# Reading a profilin surface, one mutant at a time

A single arginine stands out on this patch of the target: it is the only positively charged side chain in a neighbourhood rich in acids. The target is profilin from the fungus Aspergillus, a member of a family known for binding actin. The binder is a 63-residue minibinder.

Target sequence: MNANGAVDHLVTQGFTRAAVYSVTAADFAAQGGDWQAGPSDIRLLIDGFSDPDNVVDRDFTINGSQYTLEVRDETLLYCPSDADTILFAHKNGESIVLGEFIVGALSLKEAELNIKEVAYVMATKRP

Starting binder sequence: GMLVTLDVKGAEVDLEITLDEKNYMHYRVLGSAAPLTENFLDHIEIAARKVAREVRRARRAAQ

Modelled complex:
Amino acid sequence: MNANGAVDHLVTQGFTRAAVYSVTAADFAAQGGDWQAGPSDIRLLIDGFSDPDNVVDRDFTINGSQYTLEVRDETLLYCPSDADTILFAHKNGESIVLGEFIVGALSLKEAELNIKEVAYVMATKRP
Amino acid sequence: GMLVTLDVKGAEVDLEITLDEKNYMHYRVLGSAAPLTENFLDHIEIAARKVAREVRRARRAAQ
């Protein structure tokens, strides 16, 4: 599954939108999705996985929505907005998978399972 | 952990909230005025995380 396939799958499963970014490219290049997220936004999310104590509770803006960075587990960030929209960010290997969803359209557990599944499939690059 | 009573979607919910050393939040529902459907449990978690965020921010401001 490539990055565009992962994005399409997540949207089909009920995410409002999704994206995949490289965490190793010099500019954190988008590998899939049409998002308004800059290198500084992607770096903030990357820091949430590697240095959470310094970035937890920081506010940031992606796609015109303001989110707060929180940790849900070691590889998954929970970023609530001031509305019903939640951003999940999941790091697996050299990619970060982003998904926005509305509470009620997906459960928190469904969103977590779906985003982790596509990240795993992309990272293994099945021959 | 911290014992709180919250208004979640118009219903009273009693929670125990614990923040561990890695900023992971854990919570336990002690009582609820509404049925614990999957959708309602999601709103409980959202409310619990909001309390945890407020506690973390208050602790940092006191340092």

That arginine is the target's Arg72. Around it lie the target's Asp57, Asp59 and Glu70, and further off a greasier area with Val103 and Leu108. The binder faces all this mainly with one long helix, helix 1, which carries acids near its start and arginines further along. No binder described here has been made or tested; structures and binding effects alike are computed.

Each mutant is compared with the current lead, the best design so far.

## 1. Glu38 and Asp42

Q: Near the start of the binder's helix 1, glutamate 38 to arginine is combined with aspartate 42 to asparagine. What happens to binding?

A: This mutant is expected to be a much weaker binder, so the starting design stays the current lead. There, Glu38 hydrogen-bonds to the target's Ser107, and Asp42 hydrogen-bonds to the backbone of Leu108. The mutant has no docked arrangement reliable enough to show new contacts. Removing both negative charges probably hurts, though the two swaps can't be separated.

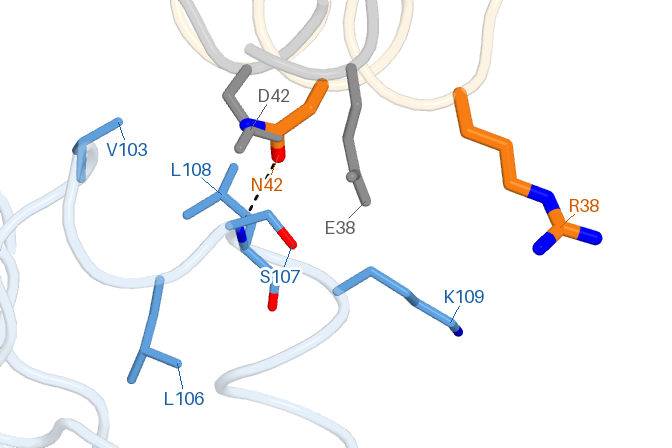
Close-up of glutamate 38 to arginine and aspartate 42 to asparagine near the target's Ser107 and Leu108, with the old side chains gray, the new ones orange and the target's residues blue. Here and below, any dashes link polar atoms that lie close in one sampled model; the text goes by what most predictions agree on, which may be fewer bonds.

## 2. Tyr24, Ala47 and Val51

Q: Tyrosine 24 to arginine, on the binder's strand 3, joins two helix 1 swaps: alanine 47 to serine and valine 51 to phenylalanine. Stronger or weaker?

A: It is expected to be a stronger binder, and all three swaps carry forward into the new current lead. Yet the contacts shrink. Tyr24 packs against the target's Val71, while Arg24 only grazes Val71 and Glu74. The binder's Arg49 also loses its hydrogen bond to the backbone of Val71. Positions 47 and 51 have no steady contact with the target before or after. The contacts don't explain the gain.

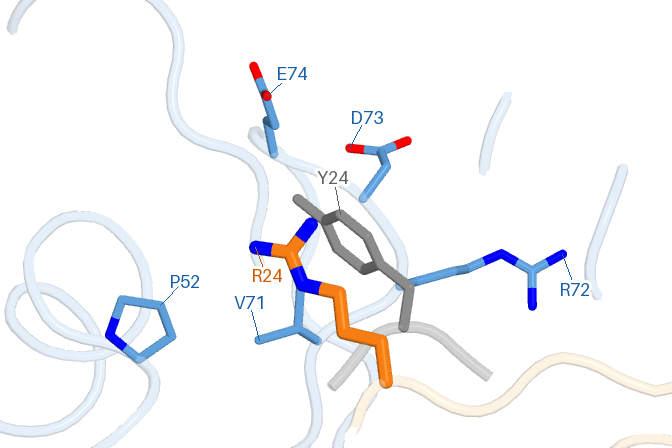
Close-up of tyrosine 24 to arginine beside the target's Val71 and Glu74.

## 3. Asp42, Arg53 and Arg56

Q: Three helix 1 swaps come together: aspartate 42 to glutamate, arginine 53 to lysine and arginine 56 to tryptophan. Does the helix tolerate them?

A: The mutant is predicted to impair binding severely, and the current lead stands. In that lead, Asp42 holds the backbone of the target's Leu108, Arg53 forms a salt bridge with Glu70, and Arg56 pairs with both Asp57 and Glu70. The replacements have no dependable modelled position. One likely problem is that tryptophan carries no charge to offer those acids.

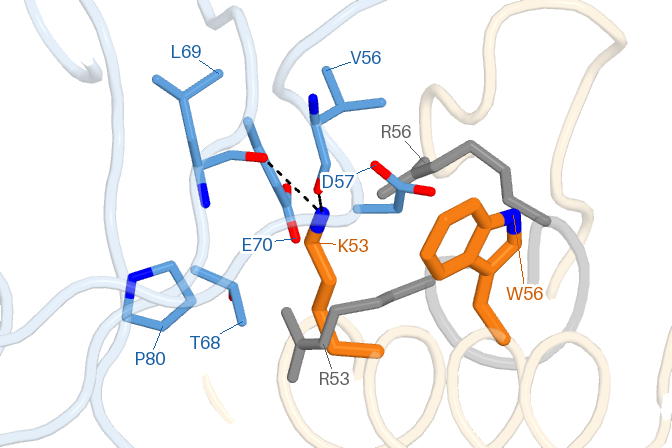
Close-up of arginine 53 to lysine and arginine 56 to tryptophan near the target's Asp57, Thr68 and Glu70.

## 4. Glu45, Arg57 and Arg60

Q: What if glutamate 45 becomes aspartate, arginine 57 becomes tyrosine and arginine 60 becomes glutamate, all on helix 1?

A: A much weaker binder is expected, and none of the swaps is kept. In the current lead, Glu45 forms a salt bridge with the target's Arg72 and packs on Leu108. Arg57 pairs with Asp59 and hydrogen-bonds to the backbone of Asp57, whose side chain pairs with Arg60. The new contacts can't be read with confidence. Glutamate at 60 would probably repel Asp57, but the loss belongs to the trio.

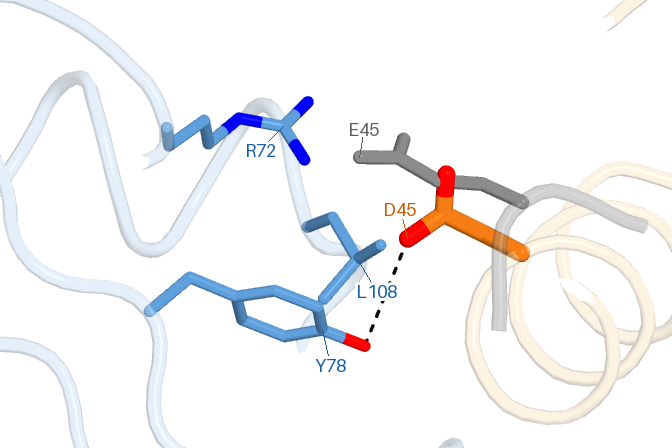
Close-up of glutamate 45 to aspartate near the target's Arg72, Tyr78 and Leu108.

## 5. Thr5 and Lys22

Q: Threonine 5 to arginine, on strand 1, is paired with lysine 22 to glutamate, in a loop. Does either end of this charge reshuffle matter?

A: Predicted binding is about the same, so the current lead is unchanged. Position 5 has no steady contact with the target, as threonine or as arginine. Lys22 only skims the target's Asp53, and Glu22 does likewise. Glutamate there puts like charges near each other, but the contact is probably too slight to count.

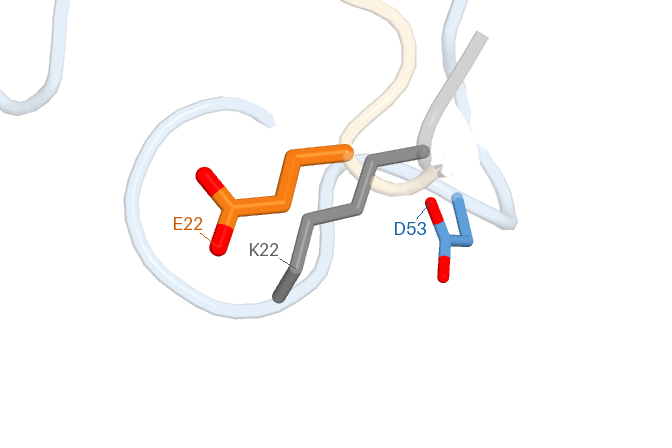
Close-up of lysine 22 to glutamate near the target's Asp53.

## 6. Arg24, Arg49 and Arg57

Q: Three arginines go at once: arginine 24 to glutamine, arginine 49 to tyrosine and arginine 57 to threonine. How does the mutant fare?

A: It is predicted to impair binding by a wide margin, and the current lead keeps its arginines. Arg49 there forms a salt bridge with the target's Glu70 and packs on Tyr78, despite sitting close to the like-charged Arg72. Arg57 pairs with Asp59, while Arg24 makes only light contact. The mutant's own pose is too uncertain to interpret. The likeliest cost is lost positive charge facing acids.

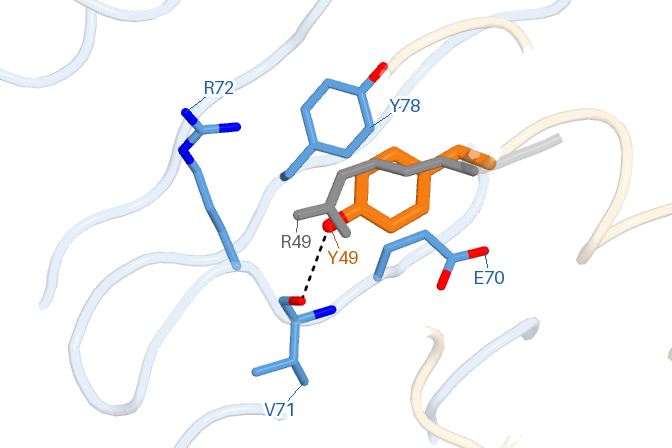
Close-up of arginine 49 to tyrosine near the target's Glu70, Arg72 and Tyr78.

## 7. Lys22, Met25 and Ser32

Q: Lysine 22 to glutamate returns, now with methionine 25 to alanine and serine 32 to alanine, both on strand 3. What changes?

A: This mutant is expected to be a stronger binder, and all three swaps join the current lead. The interface offers no reason. Residue 22 brushes the target's Asp53 before and after, and positions 25 and 32 have no steady contact in either form. Any benefit may come through the binder's own fold, but that remains a guess.

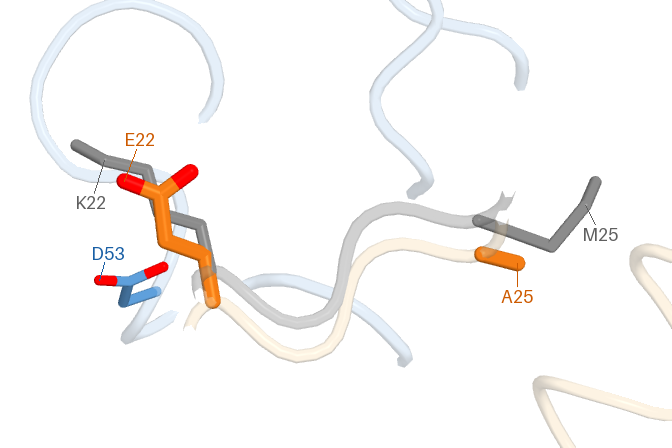
Close-up of lysine 22 to glutamate and methionine 25 to alanine, with the target's Asp53.

## 8. Glu22, Arg53 and Arg57

Q: Glutamate 22 to tyrosine, arginine 53 to tyrosine and arginine 57 to glutamine: can aromatic and neutral side chains serve here?

A: A weaker binder is expected, so the current lead holds. Tyr22 does gain packing on the target's Pro52, and Tyr53 still packs on Asp57 and Thr68. But Arg53's salt bridge with Glu70 is gone, as is Arg57's with Asp59, and Gln57 merely grazes Asp57. Elsewhere, Arg49 and Arg56 gain some packing while His43 loses Val103. The new packing probably doesn't repay the lost charge pairs.

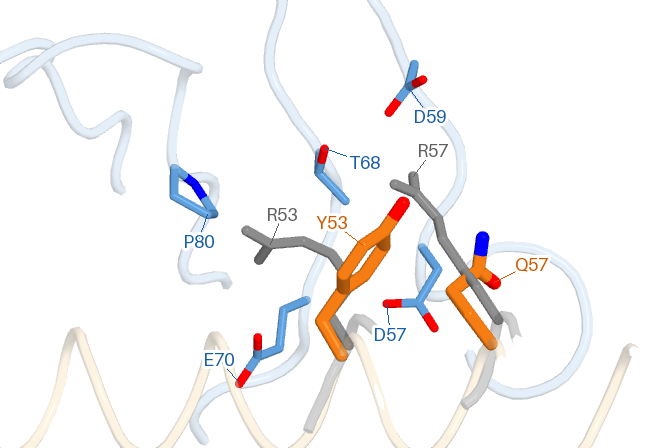
Close-up of arginine 53 to tyrosine and arginine 57 to glutamine near the target's Asp57, Asp59, Thr68 and Glu70.

## 9. Ala33, Asn39 and Phe51

Q: Alanine 33 to serine, in a loop, comes with two helix 1 swaps: asparagine 39 to alanine and phenylalanine 51 to valine. Is this mutant an advance?

A: No, it is predicted to impair binding, and the current lead stays put. Asn39 lightly touches the target's Val103 and Gly104, and the smaller Ala39 loses that touch. Positions 33 and 51 meet nothing steadily in either version, although valine 51 restores the starting residue. So small a lost contact hardly accounts for the result, and the swaps can't be told apart.

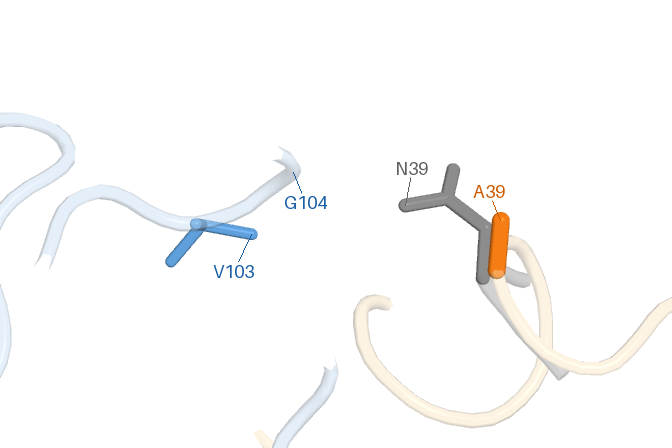
Close-up of asparagine 39 to alanine near the target's Val103 and Gly104.

## 10. Arg24, Asp42 and Arg53

Q: Arginine 24 to lysine, aspartate 42 to tyrosine and arginine 53 to leucine are tried together. What is the forecast?

A: Much weaker binding is predicted, with no change to the current lead. In that lead, Arg24 packs on the target's Val71, Asp42 holds the backbone of Leu108, and Arg53 pairs with Glu70. The modelling finds no arrangement for the mutant that deserves trust. Leucine can't replace a charge pair, which probably contributes, but the blame is shared.

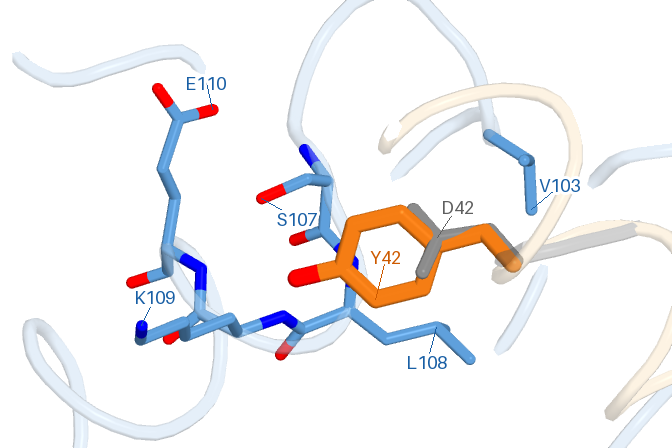
Aspartate 42 to tyrosine laid onto the earlier design's pose, near the target's Ser107 and Leu108.

## 11. Glu38, His43 and Arg53

Q: On helix 1, glutamate 38 to glutamine, histidine 43 to phenylalanine and arginine 53 to tyrosine arrive together. Do these uncharged side chains suit the site?

A: The combination is expected to be a much weaker binder, and the current lead survives. Glu38's hydrogen bond to the target's Ser107, His43's packing on Val103 and Arg53's salt bridge with Glu70 are all put at risk. Nothing firm can be said about what replaces them. Loss of charge at 38 and 53 is a plausible cause.

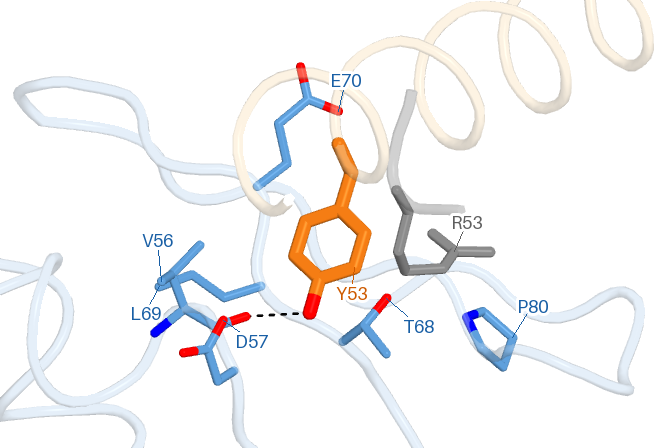
Close-up of arginine 53 to tyrosine near the target's Asp57, Thr68 and Glu70.

## 12. Glu38, Glu45 and Arg57

Q: Here the swaps are glutamate 38 to aspartate, glutamate 45 to serine and arginine 57 to lysine. Two of them keep their charge; is that enough?

A: Apparently not: the mutant is predicted to impair binding badly, and the current lead remains. Glu38 bonds to the target's Ser107, Glu45 pairs with Arg72, and Arg57 pairs with Asp59. What the new side chains do is unclear, since the computed pose is unreliable. Serine has no charge for Arg72, a likely weakness, though not one isolated here.

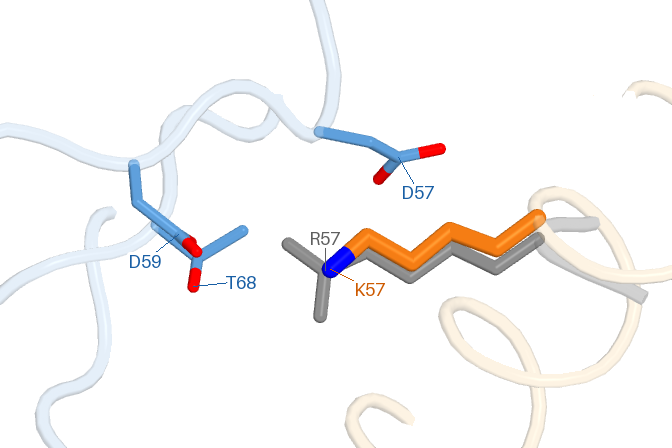
Close-up of arginine 57 to lysine near the target's Asp57, Asp59 and Thr68.

## 13. Arg24 and Glu38

Q: Arginine 24 to leucine is paired with glutamate 38 to glutamine. How much does this smaller change matter?

A: Enough that a weaker binder is expected, and the current lead is kept. Leu24 still packs on the target's Val71, just as Arg24 does. Gln38, however, only skims Ser107 and loses the hydrogen bond that Glu38 makes. Arg56 gains packing on Val56. The weakened contact at 38 is the more visible loss, but losing the charge at 24 could matter too.

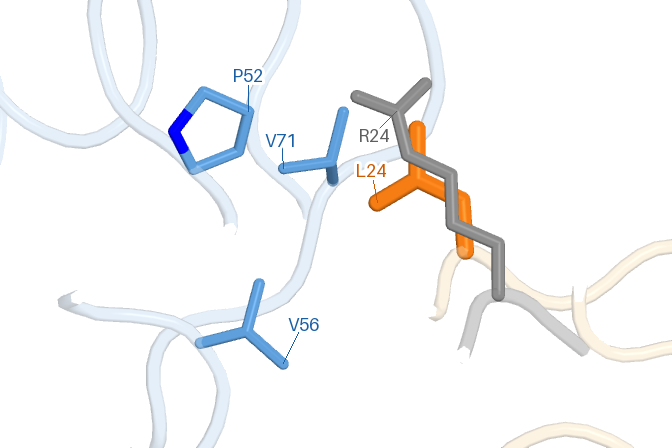
Close-up of arginine 24 to leucine near the target's Val71, Val56 and Pro52.

## 14. Leu15 and Glu54

Q: Leucine 15 to valine, on strand 2, meets glutamate 54 to glycine, on helix 1. Can swaps away from the target be felt?

A: The mutant is predicted to impair binding, leaving the current lead in place. Neither position has a steady contact with the target, before or after, so the interface doesn't explain the drop.

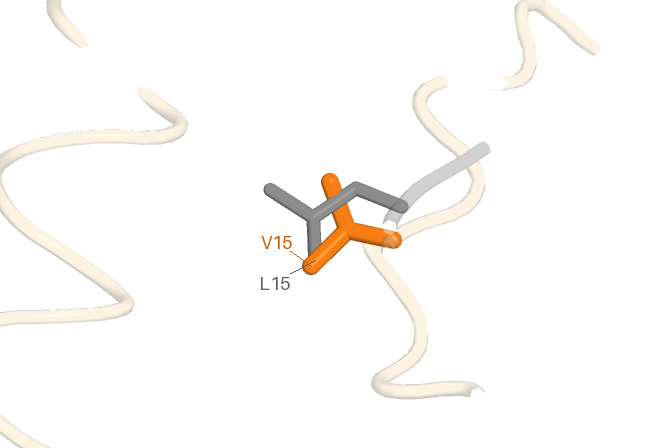
Close-up of leucine 15 to valine, with no target residue close enough to be drawn.

## 15. Arg24, Arg49 and Arg53

Q: Arginine 24 to tyrosine, arginine 49 to leucine and arginine 53 to tryptophan trade three charges for bulk and grease. Is it a good exchange?

A: A much weaker binder is expected, and the current lead stays. Its Arg49 and Arg53 both form salt bridges with the target's Glu70, and Arg24 packs on Val71. The mutant yields no pose worth reading. Leaving Glu70 without these two partners is probably costly.

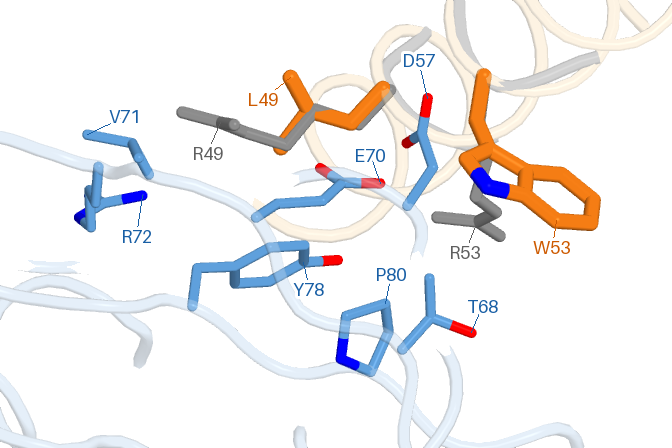
Arginine 49 to leucine and arginine 53 to tryptophan laid onto the earlier design's pose, near the target's Glu70, Arg72 and Tyr78.

## 16. Thr5 and Phe40

Q: Threonine 5 to arginine reappears, now beside phenylalanine 40 to leucine on helix 1. Which way does binding move?

A: Hardly at all: the mutant is predicted to bind about as well as the current lead, which is retained. Both positions lack steady contact with the target in either form, which fits the level result.

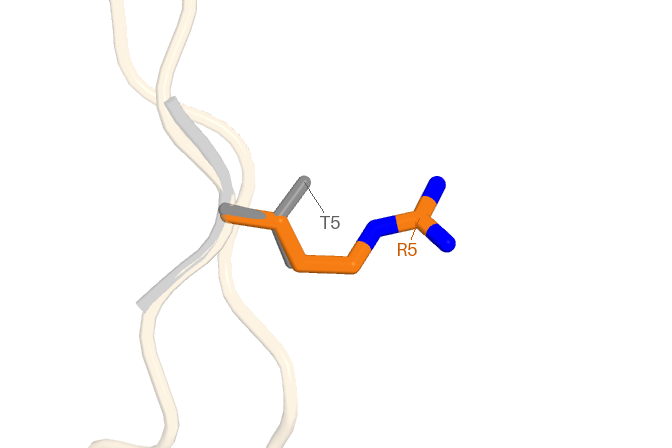
Close-up of threonine 5 to arginine, with no target residue close enough to be drawn.

## 17. Tyr27 and Phe40

Q: Phenylalanine 40 to leucine is tried again, this time with tyrosine 27 to histidine on strand 3. Does the new partner matter?

A: The pair is predicted to improve binding, and both swaps enter the current lead. Neither residue steadily touches the target before or after, so the contacts are silent on the cause. Leucine 40 made no clear difference alongside arginine 5, which hints at histidine 27 without proving it.

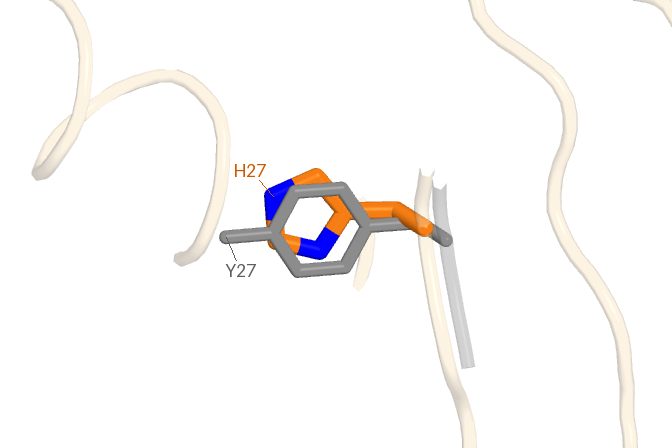
Close-up of tyrosine 27 to histidine, with no target residue close enough to be drawn.

## 18. Leu15 and Glu54 again

Q: Leucine 15 to valine and glutamate 54 to glycine are repeated on the updated lead. Is the verdict the same?

A: Not quite: binding is now predicted to be about the same, and the current lead is not replaced. Again there are no steady target contacts at either position. The earlier drop may depend on the rest of the sequence, or may simply show how uncertain such forecasts are.

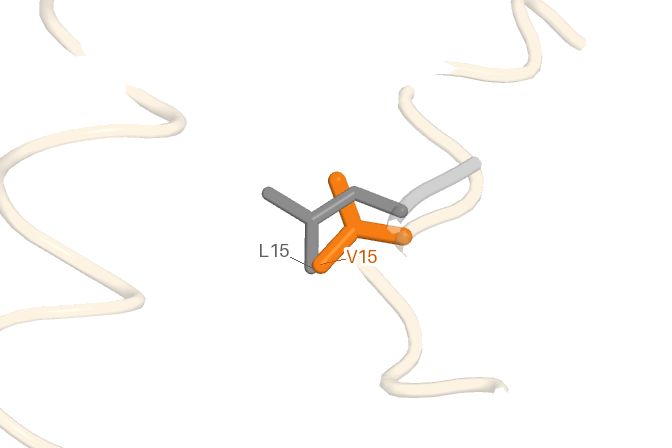
Close-up of leucine 15 to valine, with no target residue close enough to be drawn.

## The best design

The overall best is the mutant from section 17, expected to be a much stronger binder than the start. It carries eight swaps: glutamate 22, arginine 24, alanine 25, histidine 27, alanine 32, leucine 40, serine 47 and phenylalanine 51.

Final binder sequence: GMLVTLDVKGAEVDLEITLDEENRAHHRVLGAAAPLTENLLDHIEISARKFAREVRRARRAAQ

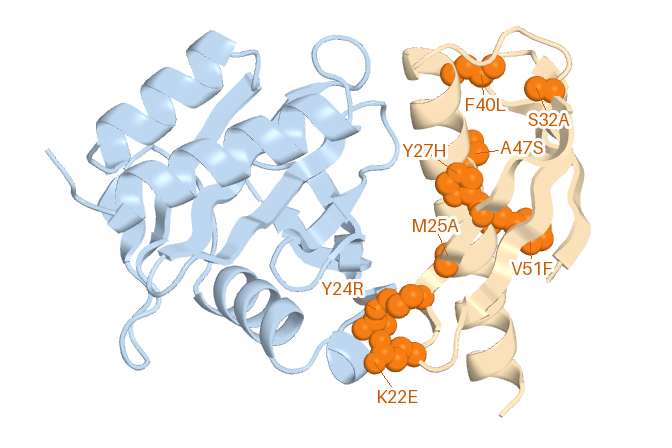
The whole final complex, with the target pale blue, the binder pale orange and the side chains that differ from the start shown as orange spheres.

## What this target wants from a binder

The predictions favor a helix with acids at one end and arginines along the rest. Glu38 and Asp42 serve the target's Ser107 and Leu108, and Glu45 answers Arg72. Every replacement tried at these three positions, even a close relative, sits in a weaker mutant, though always with companions.

Further along, the predictions favor arginine at 49, 53, 56, 57 and 60, facing Asp57, Asp59 and Glu70. Neutral, greasy or aromatic substitutes there are best avoided, as is an acid at 60. Lysine at 53 or 57 also appears only in much weaker mutants, but never alone.

His43 and Ile46 cover the greasier area around Val103. Phenylalanine at 43 fared badly in company, and 46 was never varied. On strand 3, arginine 24 arrived with a gain, and all four alternatives tried since fell in weaker mutants.

Finally, every predicted gain included swaps that don't touch the target. The predictions favor keeping the charged contacts fixed while exploring such positions, even when the contacts can't say why they help.